# Fitting a helical minibinder to a PTS EIIA surface

The site on the ascorbate-specific PTS system EIIA component from Actinomyces poses a mixed chemical problem. A helix and its neighbouring loops present hydrophobic side chains among acidic and basic ones, so a binder has to cover greasy surface without stranding charges away from water.

The target sequence is: MAVLTLSTALPDTSFRLDVDATDWRDALRLAGEGLTASGAATPEYTEEMIAAVEEHGPYIVIAPGLALAHSRPSPAVLHTGMSWVRLTHPVDFGSPNDPVRHIIGLAAKDEREHLDVMAALARALSDPVARTELDRAPTPAALRALLDPNSTDTTTSTGLEEE

The starting minibinder, 88 residues long, is: DEEEEEEEEEEEELERELLKLMREVVEGARRVRRRYAEDEDGSEEERRALRERMLSKLDFIIAILRAHGAFSRGALRRAIRAREEAEQ

Predicted complex (target, then binder):
């Protein structure tokens, strides 16, 4: 349960909202800082993510304006967790989906957890309409709510009884 | 070697969840296409927008599989074929 819900993988300490990055490497360092601050990964994981993009190109830019910063499972991952960077000025990774404003960091303990998080991200963010709301979400809680349909308060269940 | 086979089966099962989501999106795109094919008035822009929205969802799934898919070329090939079919 905790691993499968994106909102529980994104504690407040993992967010860097409305910050500046000088380039894509700096953007990945910000995403890695969120993973380290929340306890998901050591700083070495940040360098692994950068190295993967240097070696394989900008494969992590998965949609217009959005990168999923990750690397293969490694000893630098302490537990599965995520981070979120929203840039004031987007950066280029060299992808057809450039420029990138949102960088979601992902550290996963193993391949099964990696796939589970990726499936959850696809369910939450594959809709381009859902993605347009990411720029305007004012807080970490608002971003988490966009990712987790069960994060809505109890008003919905109370309304079911009224009719 | 027995453990190796079990791990591959678990990976295929987890990839199945992404492919299931992809099928749901393709089926939704086909349903929208059929609905608007029956209505020929001034809704062409709306039909195009809905189709592009559904293709964008499939492109997202393909991109996630590529970002992961150094490990699973079979799932990636299936997703690309589904996207091509939905584009029809």
């Amino acid at each position: 349960m905790a691993v499968l819900t994106l909102s529980t993988a994104l504690p407040d300490t993992s967010f860097r909202l409305d910050v500046d990055a000088t380039d894509w490497r700096d953007a990945l360092r910000l995403a890695g800082e969120g993973l380290t601050a929340s306890g998901a990964a050591t700083p070495e994981y940040t360098e692994e993510m950068i190295a993967a993009v240097e070696e394989h190109g900008p494969y992590i830019v998965i949609a217009p304006g959005l990168a999923l910063a990750h690397s293969r499972p490694s000893p630098a991952v302490l537990h599965t967790g995520m981070s979120w960077v929203r840039l004031t000025h987007p950066v280029d990774f060299g992808s057809p989906n450039d420029p990138v404003r949102h960088i979601i960091g992902l550290a996963a303990k193993d391949e099964r957890e990696h796939l589970d998080v990726m499936a959850a991200l696809a369910r939450a963010l594959s809709d381009p309409v859902a993605r347009t709301e990411l720029d305007r979400a004012p807080t970490p809680a608002a971003l988490r709510a966009l990712l987790d349909p069960n994060s809505t308060d109890t008003t919905t269940s109370t309304g079911l009884e009224e009719e | 070697d027995e453990e190796e086979e079990e791990e591959e089966e678990e990976e295929e099962e987890l990839e199945r969840e992404l492919l299931k989501l992809m099928r749901e999106v393709v089926e939704g795109a086909r349903r929208v296409r059929r609905r608007y094919a029956e209505d020929e008035d001034g809704s062409e822009e709306e039909r195009r927008a809905l189709r592009e929205r559904m293709l964008s969802k499939l492109d997202f799934i393909i991109a996630i599989l590529r970002a992961h898919g150094a490990f699973s070329r079979g799932a990636l090939r299936r997703a690309i074929r589904a996207r091509e079919e939905a584009e029809q």

Every structure and every effect on binding described here comes from computation rather than experiment. Each design is made from, and compared with, the best so far, called the incumbent. Replacements are always in the binder.

## 1. L14->K and F60->L

Together, L14->K and F60->L are predicted to weaken binding greatly. In the starting design, L14 on helix 1 lies against target R112 and L115, while F60 on helix 2 fills a pocket that includes target I62, L66, A122 and L125. The variant has no reliable pose, and either loss of hydrophobic packing could be responsible.

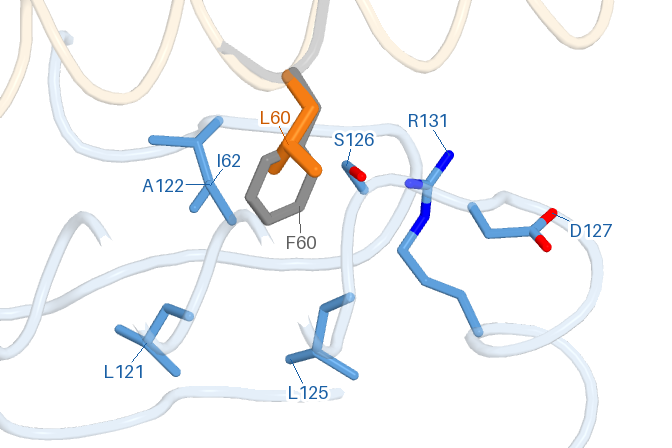
F60->L is overlaid on the earlier pose, with the old side chain gray, the new one orange, and target residues including I62, A122 and L125 blue. In every panel, a dashed line is a polar contact in that particular model; some don't hold up in repeat predictions, and the text doesn't count them.

## 2. E10->L and A70->K

The pair E10->L and A70->K is predicted to be beneficial and makes a new incumbent. Position 10 gives up its salt bridge to target R112 but still rests against it. Loop position 70, previously unengaged, now pairs with target E111. That bridge may outweigh both the lysine's proximity to target R72 and binder H68's lost contacts with target H114.

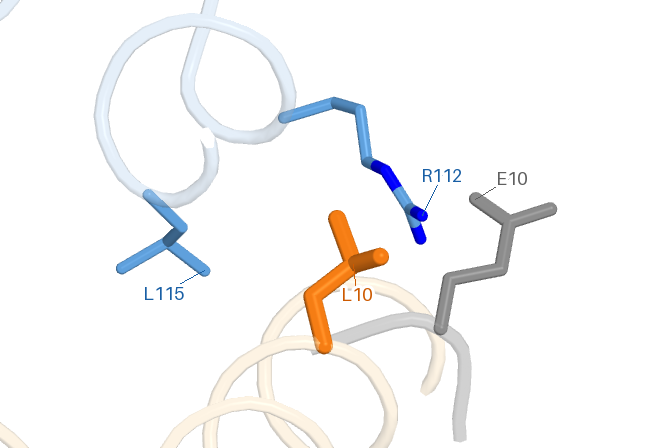
E10->L is shown beside target R112 and L115.

## 3. E17->K and A67->S

Combining E17->K with A67->S is predicted to be neutral, so the incumbent stays. Position 17 trades a salt bridge with target R123 for one with target D116, plausibly an even exchange. Serine 67 settles against target Y59, which alanine only grazed, while binder L14 loses target A119.

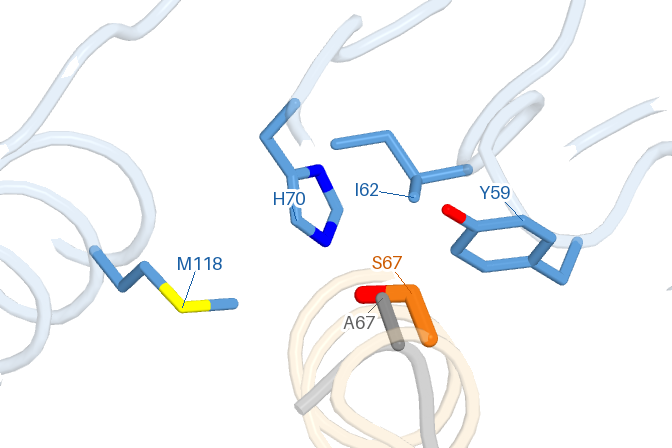
A67->S appears among target Y59, I62, H70 and M118.

## 4. E46->G and L55->V

With E46->G and L55->V, binding is predicted to weaken. Neither helix 2 position holds a target contact before or after, though binder H68 slips off target L115. Both new residues are poorer helix formers, so the cost may be structural.

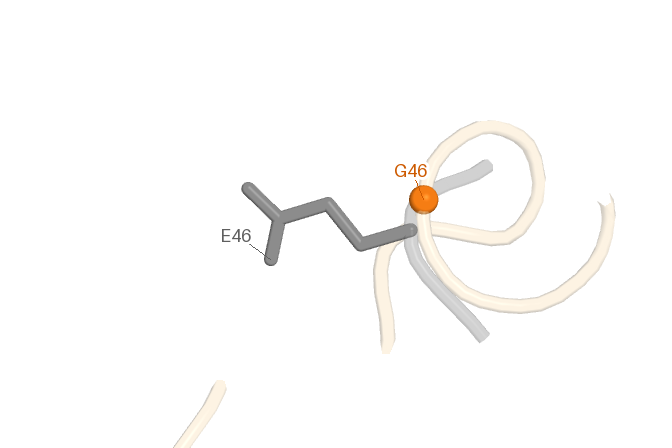
E46->G is shown with no target residue near enough to draw.

## 5. F60->M and K70->R

The replacements F60->M and K70->R are predicted to be strongly deleterious, leaving no dependable pose. Arginine keeps the charge that paired with target E111, so suspicion falls on methionine, whose flexible chain may fill the pocket less well than a flat ring.

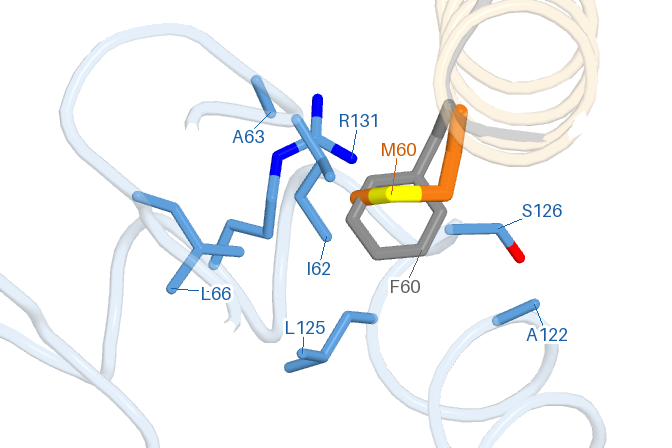
F60->M is shown with target residues including I62, L66, A122 and L125.

## 6. L21->I and I61->V

Introducing L21->I and I61->V is predicted to weaken binding. Isoleucine 21 retains leucine's partners, target A122 and R123, while valine 61 loses a glancing contact with target S126. Binder F60 even gains target L121, so the contacts explain little.

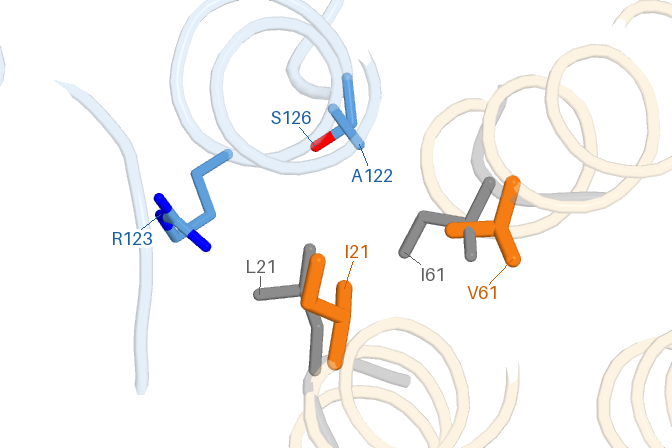
L21->I and I61->V appear with target A122, R123 and S126.

## 7. E24->L and H68->Y

The design carrying E24->L and H68->Y is predicted to bind more weakly. Tyrosine exchanges histidine's contact with target L115 for a hydrogen bond to target E111 and packing against target H114 and M118. However, target R123 loses its bridges to both binder E24 and E17, which may cost more than the tyrosine recovers.

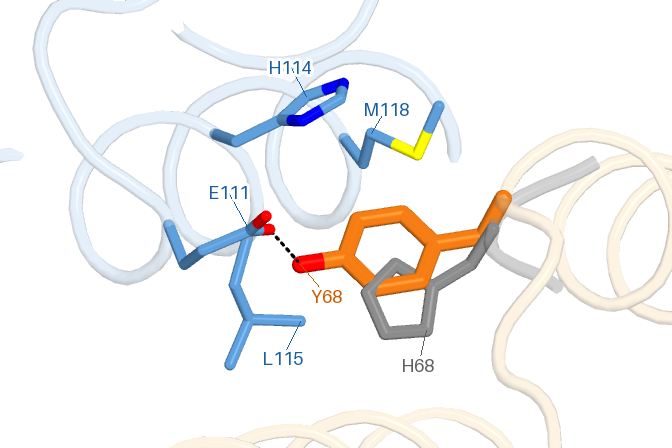
H68->Y is drawn with target E111, H114, L115 and M118.

## 8. V25->I and F71->I

Making V25->I and F71->I is predicted to strengthen binding, and both are carried forward. The longer side chain at 25 just reaches target S126, while loop position 71 remains without a lasting contact. So small an interface change hardly explains the gain; better packing within the binder is possible.

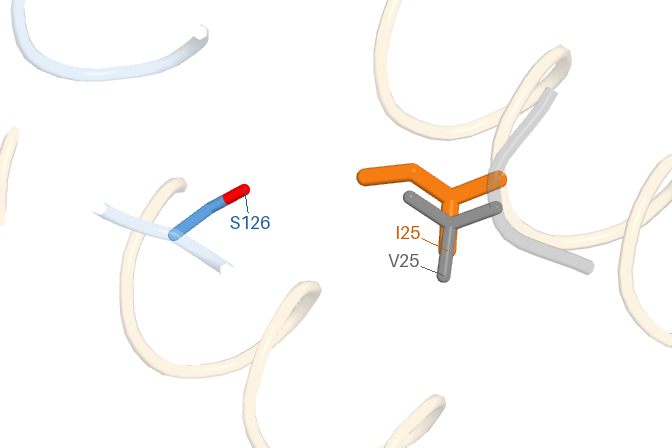
V25->I is shown near target S126.

## 9. E17->K and A63->N

For E17->K with A63->N, the predicted effect is neutral, and neither is kept. Lysine 17 again switches from target R123 to D116, this time close to the like charge of target R112. Asparagine 63 stays against target I62 and hydrogen-bonds to its backbone, while binder L14 loses target A119. Gains and losses may cancel.

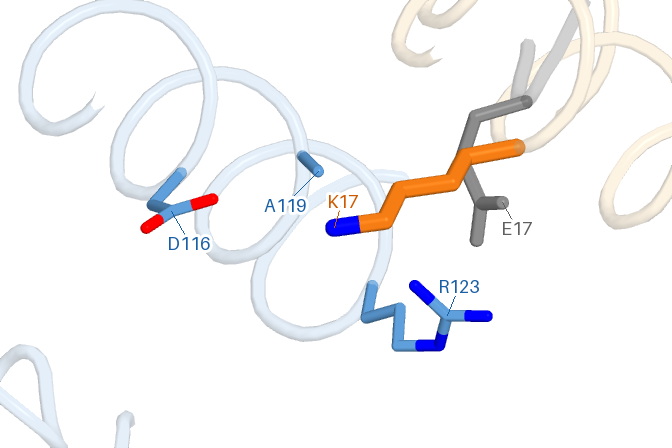
E17->K appears with target D116, A119 and R123.

## 10. L18->A and A67->S

Pairing L18->A with A67->S is predicted to weaken binding sharply. Serine keeps the backbone hydrogen bond to target H70 and adds contact with target Y59. Leucine 18 only brushes target A119 and A122, yet in this variant binder L14 and L21 also lose those respective partners. It may therefore buttress its neighbours on helix 1.

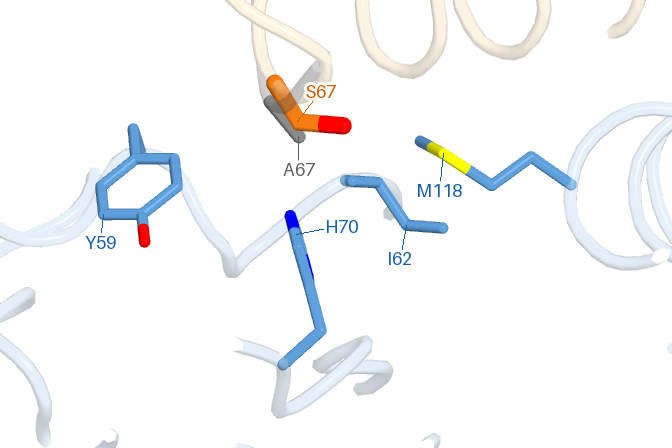
A67->S is drawn with target Y59, I62, H70 and M118.

## 11. F60->I and A63->D

Together, F60->I and A63->D are predicted to be severely deleterious, and no trustworthy pose emerges. Branched isoleucine probably cannot reproduce the ring's fit, and aspartate puts a charge where binder A63 met the hydrophobic target I62. Either could suffice.

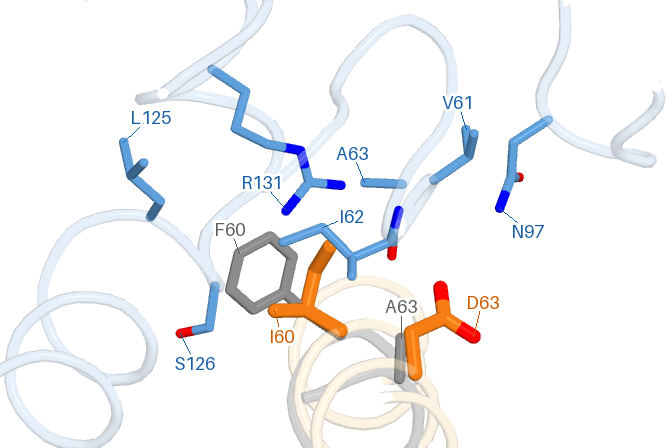
F60->I and A63->D are overlaid on the earlier pose, near target residues including I62, L125 and R131.

## 12. E24->Q and R53->H

With E24->Q and R53->H, predicted binding falls steeply, and the binder cannot be placed with confidence. In the incumbent, E24 pairs with target R123, while R53 pairs with target D127 and lies across target P128 and V129. Glutamine is uncharged and histidine shorter and mostly neutral, so both salt bridges are probably forfeited.

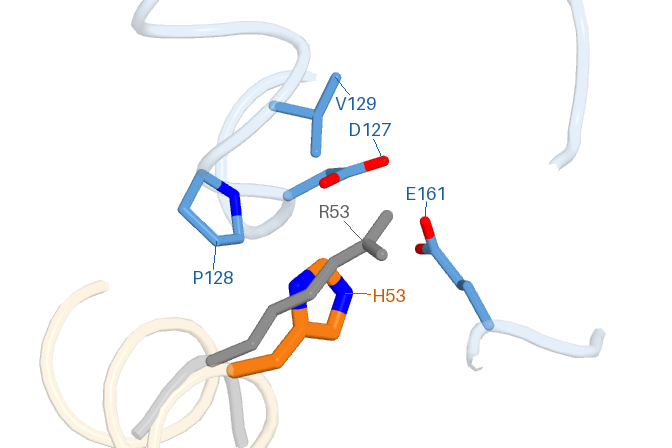
R53->H is shown with target D127, P128, V129 and E161.

## 13. E11->R and A67->S

The combination of E11->R and A67->S is predicted to strengthen binding and becomes the incumbent. Glutamate 11 sat near the like charge of target E111; arginine forms a salt bridge there and leans on target L115. Serine 67 preserves the backbone bond to target H70. Binder I64 also gains target I62, and binder H68 gains target E111 and H114. Turning repulsion into attraction is a plausible cause, although the arginine is not tested alone.

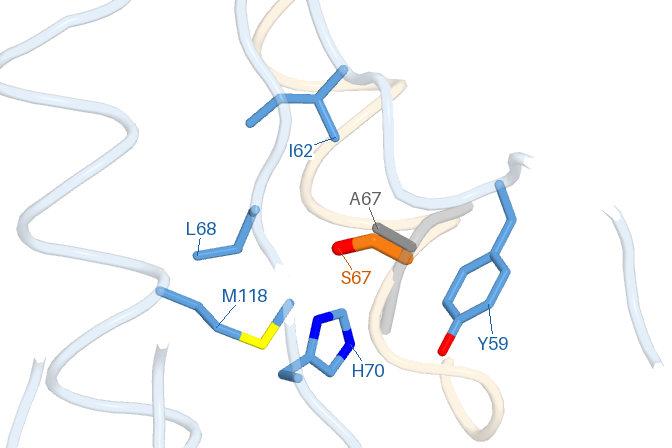
A67->S appears among target Y59, I62, L68, H70 and M118.

## 14. E17->K and I64->L

Adding E17->K and I64->L is predicted to be highly deleterious. Leucine 64 keeps target I62 and M118 and also reaches target A122. Meanwhile, lysine 17 leaves target R123 for D116, near target R112, and binder R11 loses target E111 and L115. Since E17->K appeared in neutral pairs earlier, the trouble may be leucine's shape or a poor match between K17 and the new R11.

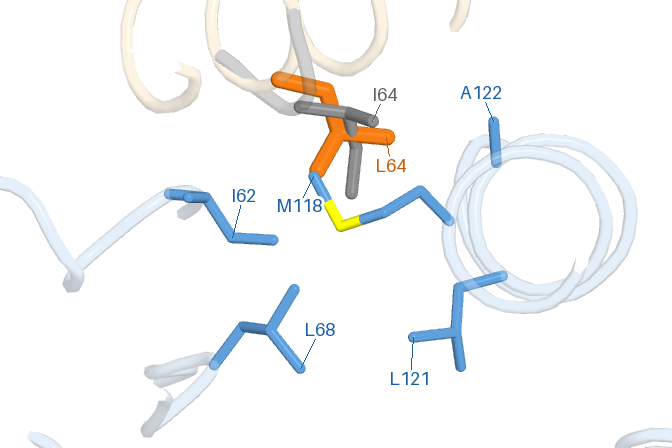
I64->L is drawn with target I62, L68, M118, L121 and A122.

## 15. E15->D and L18->A

The replacements E15->D and L18->A are predicted to weaken binding greatly. Position 15 has no stable target contact either way, and alanine 18 loses leucine's light touch on target A119 and A122. Binder E7 and R11 both disengage from target E111. Lost bulk, or aspartate's poor helix propensity, may unsettle helix 1.

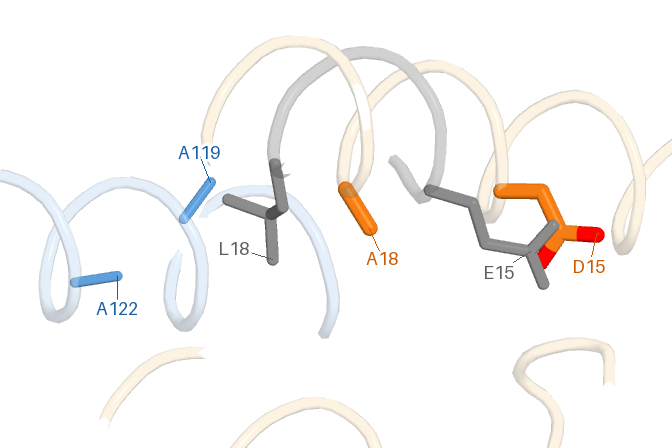
L18->A and E15->D are shown with target A119 and A122.

## 16. E17->K and S56->G

When E17->K accompanies S56->G, the effect is predicted to be deleterious. Serine 56 rested on target P128 and hydrogen-bonded to target R131; glycine merely skims the surface. Lysine 17 turns to target D116, and although binder E24 picks up target R123, binder R11 again loses its contacts. Both replacements could contribute.

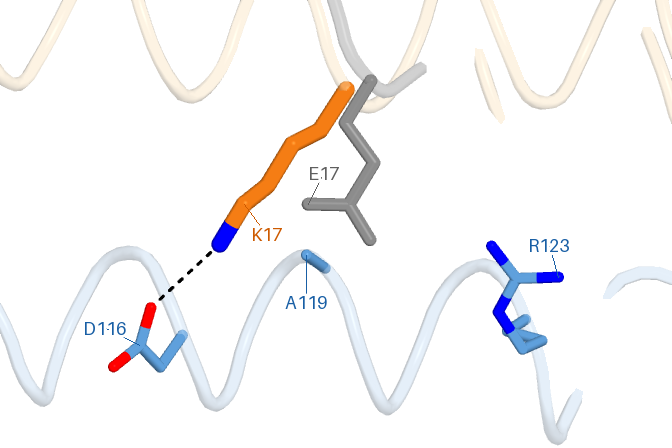
E17->K is shown beside target D116, A119 and R123.

## 17. E17->K and L18->A

Joining E17->K to L18->A gives much weaker predicted binding. Lysine again swaps target R123 for D116 and approaches target R112, alanine falls short of the target, and binder R11 lets go of target E111 and L115. The loss exceeds that of design 16, consistent with a need for leucine at 18.

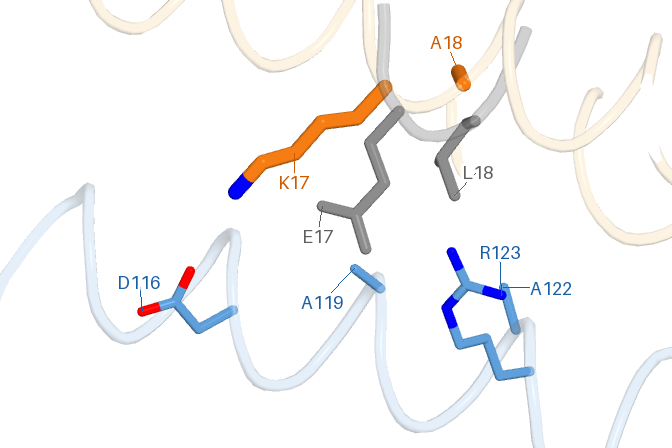
E17->K and L18->A appear with target D116, A119, A122 and R123.

## 18. L18->A and S56->G

The pair L18->A and S56->G is predicted to be strongly deleterious. The hydrogen bond to target R131 disappears, along with the contacts of binder L18 and R11. Every design containing L18->A fares far worse whatever its partner, suggesting that this leucine matters more than its slight contacts imply.

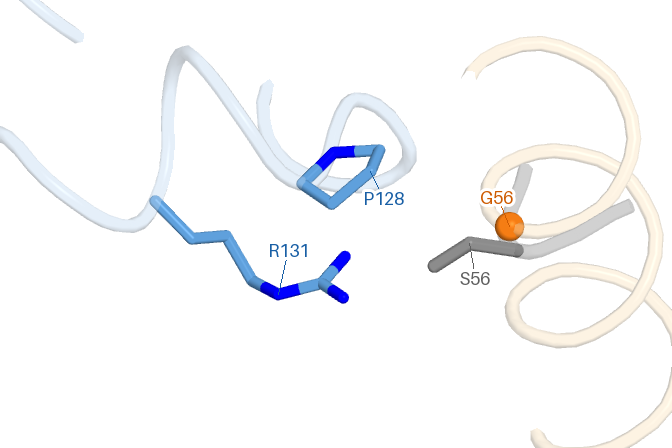
S56->G is drawn with target P128 and R131.

## What this target wants from a binder

The overall best is design 13, predicted to bind far better than the start. It carries E10->L, E11->R, V25->I, A67->S, A70->K and F71->I.

Its sequence is: DEEEEEEEELREELERELLKLMREIVEGARRVRRRYAEDEDGSEEERRALRERMLSKLDFIIAILRSHGKISRGALRRAIRAREEAEQ

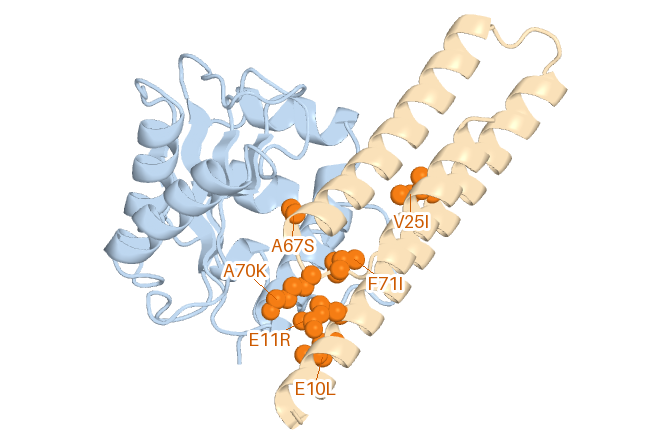
The final complex shows the target in pale blue and the binder in pale orange, with side chains that differ from the start as orange spheres.

The predictions favor a hydrophobic centre built on binder F60, with A63 and I64 against target I62, and I64 and H68 covering target M118. On helix 1, they favor leucines at 14, 18 and 21, facing the target helix from L115 to R123.

Around that centre, they favor complementary polar groups: binder R11 for target E111, binder E17 for target R123, binder R53 for target D127, and binder S56 for target R131. Alanine or serine at 67 allows the backbone bond to target H70.

Because replacements come in pairs, individual blame remains an inference. Still, the predictions argue against non-aromatic residues at 60, alanine at 18, glycine within helix 2, and removing the charges that meet target R123 and D127 without supplying another salt bridge.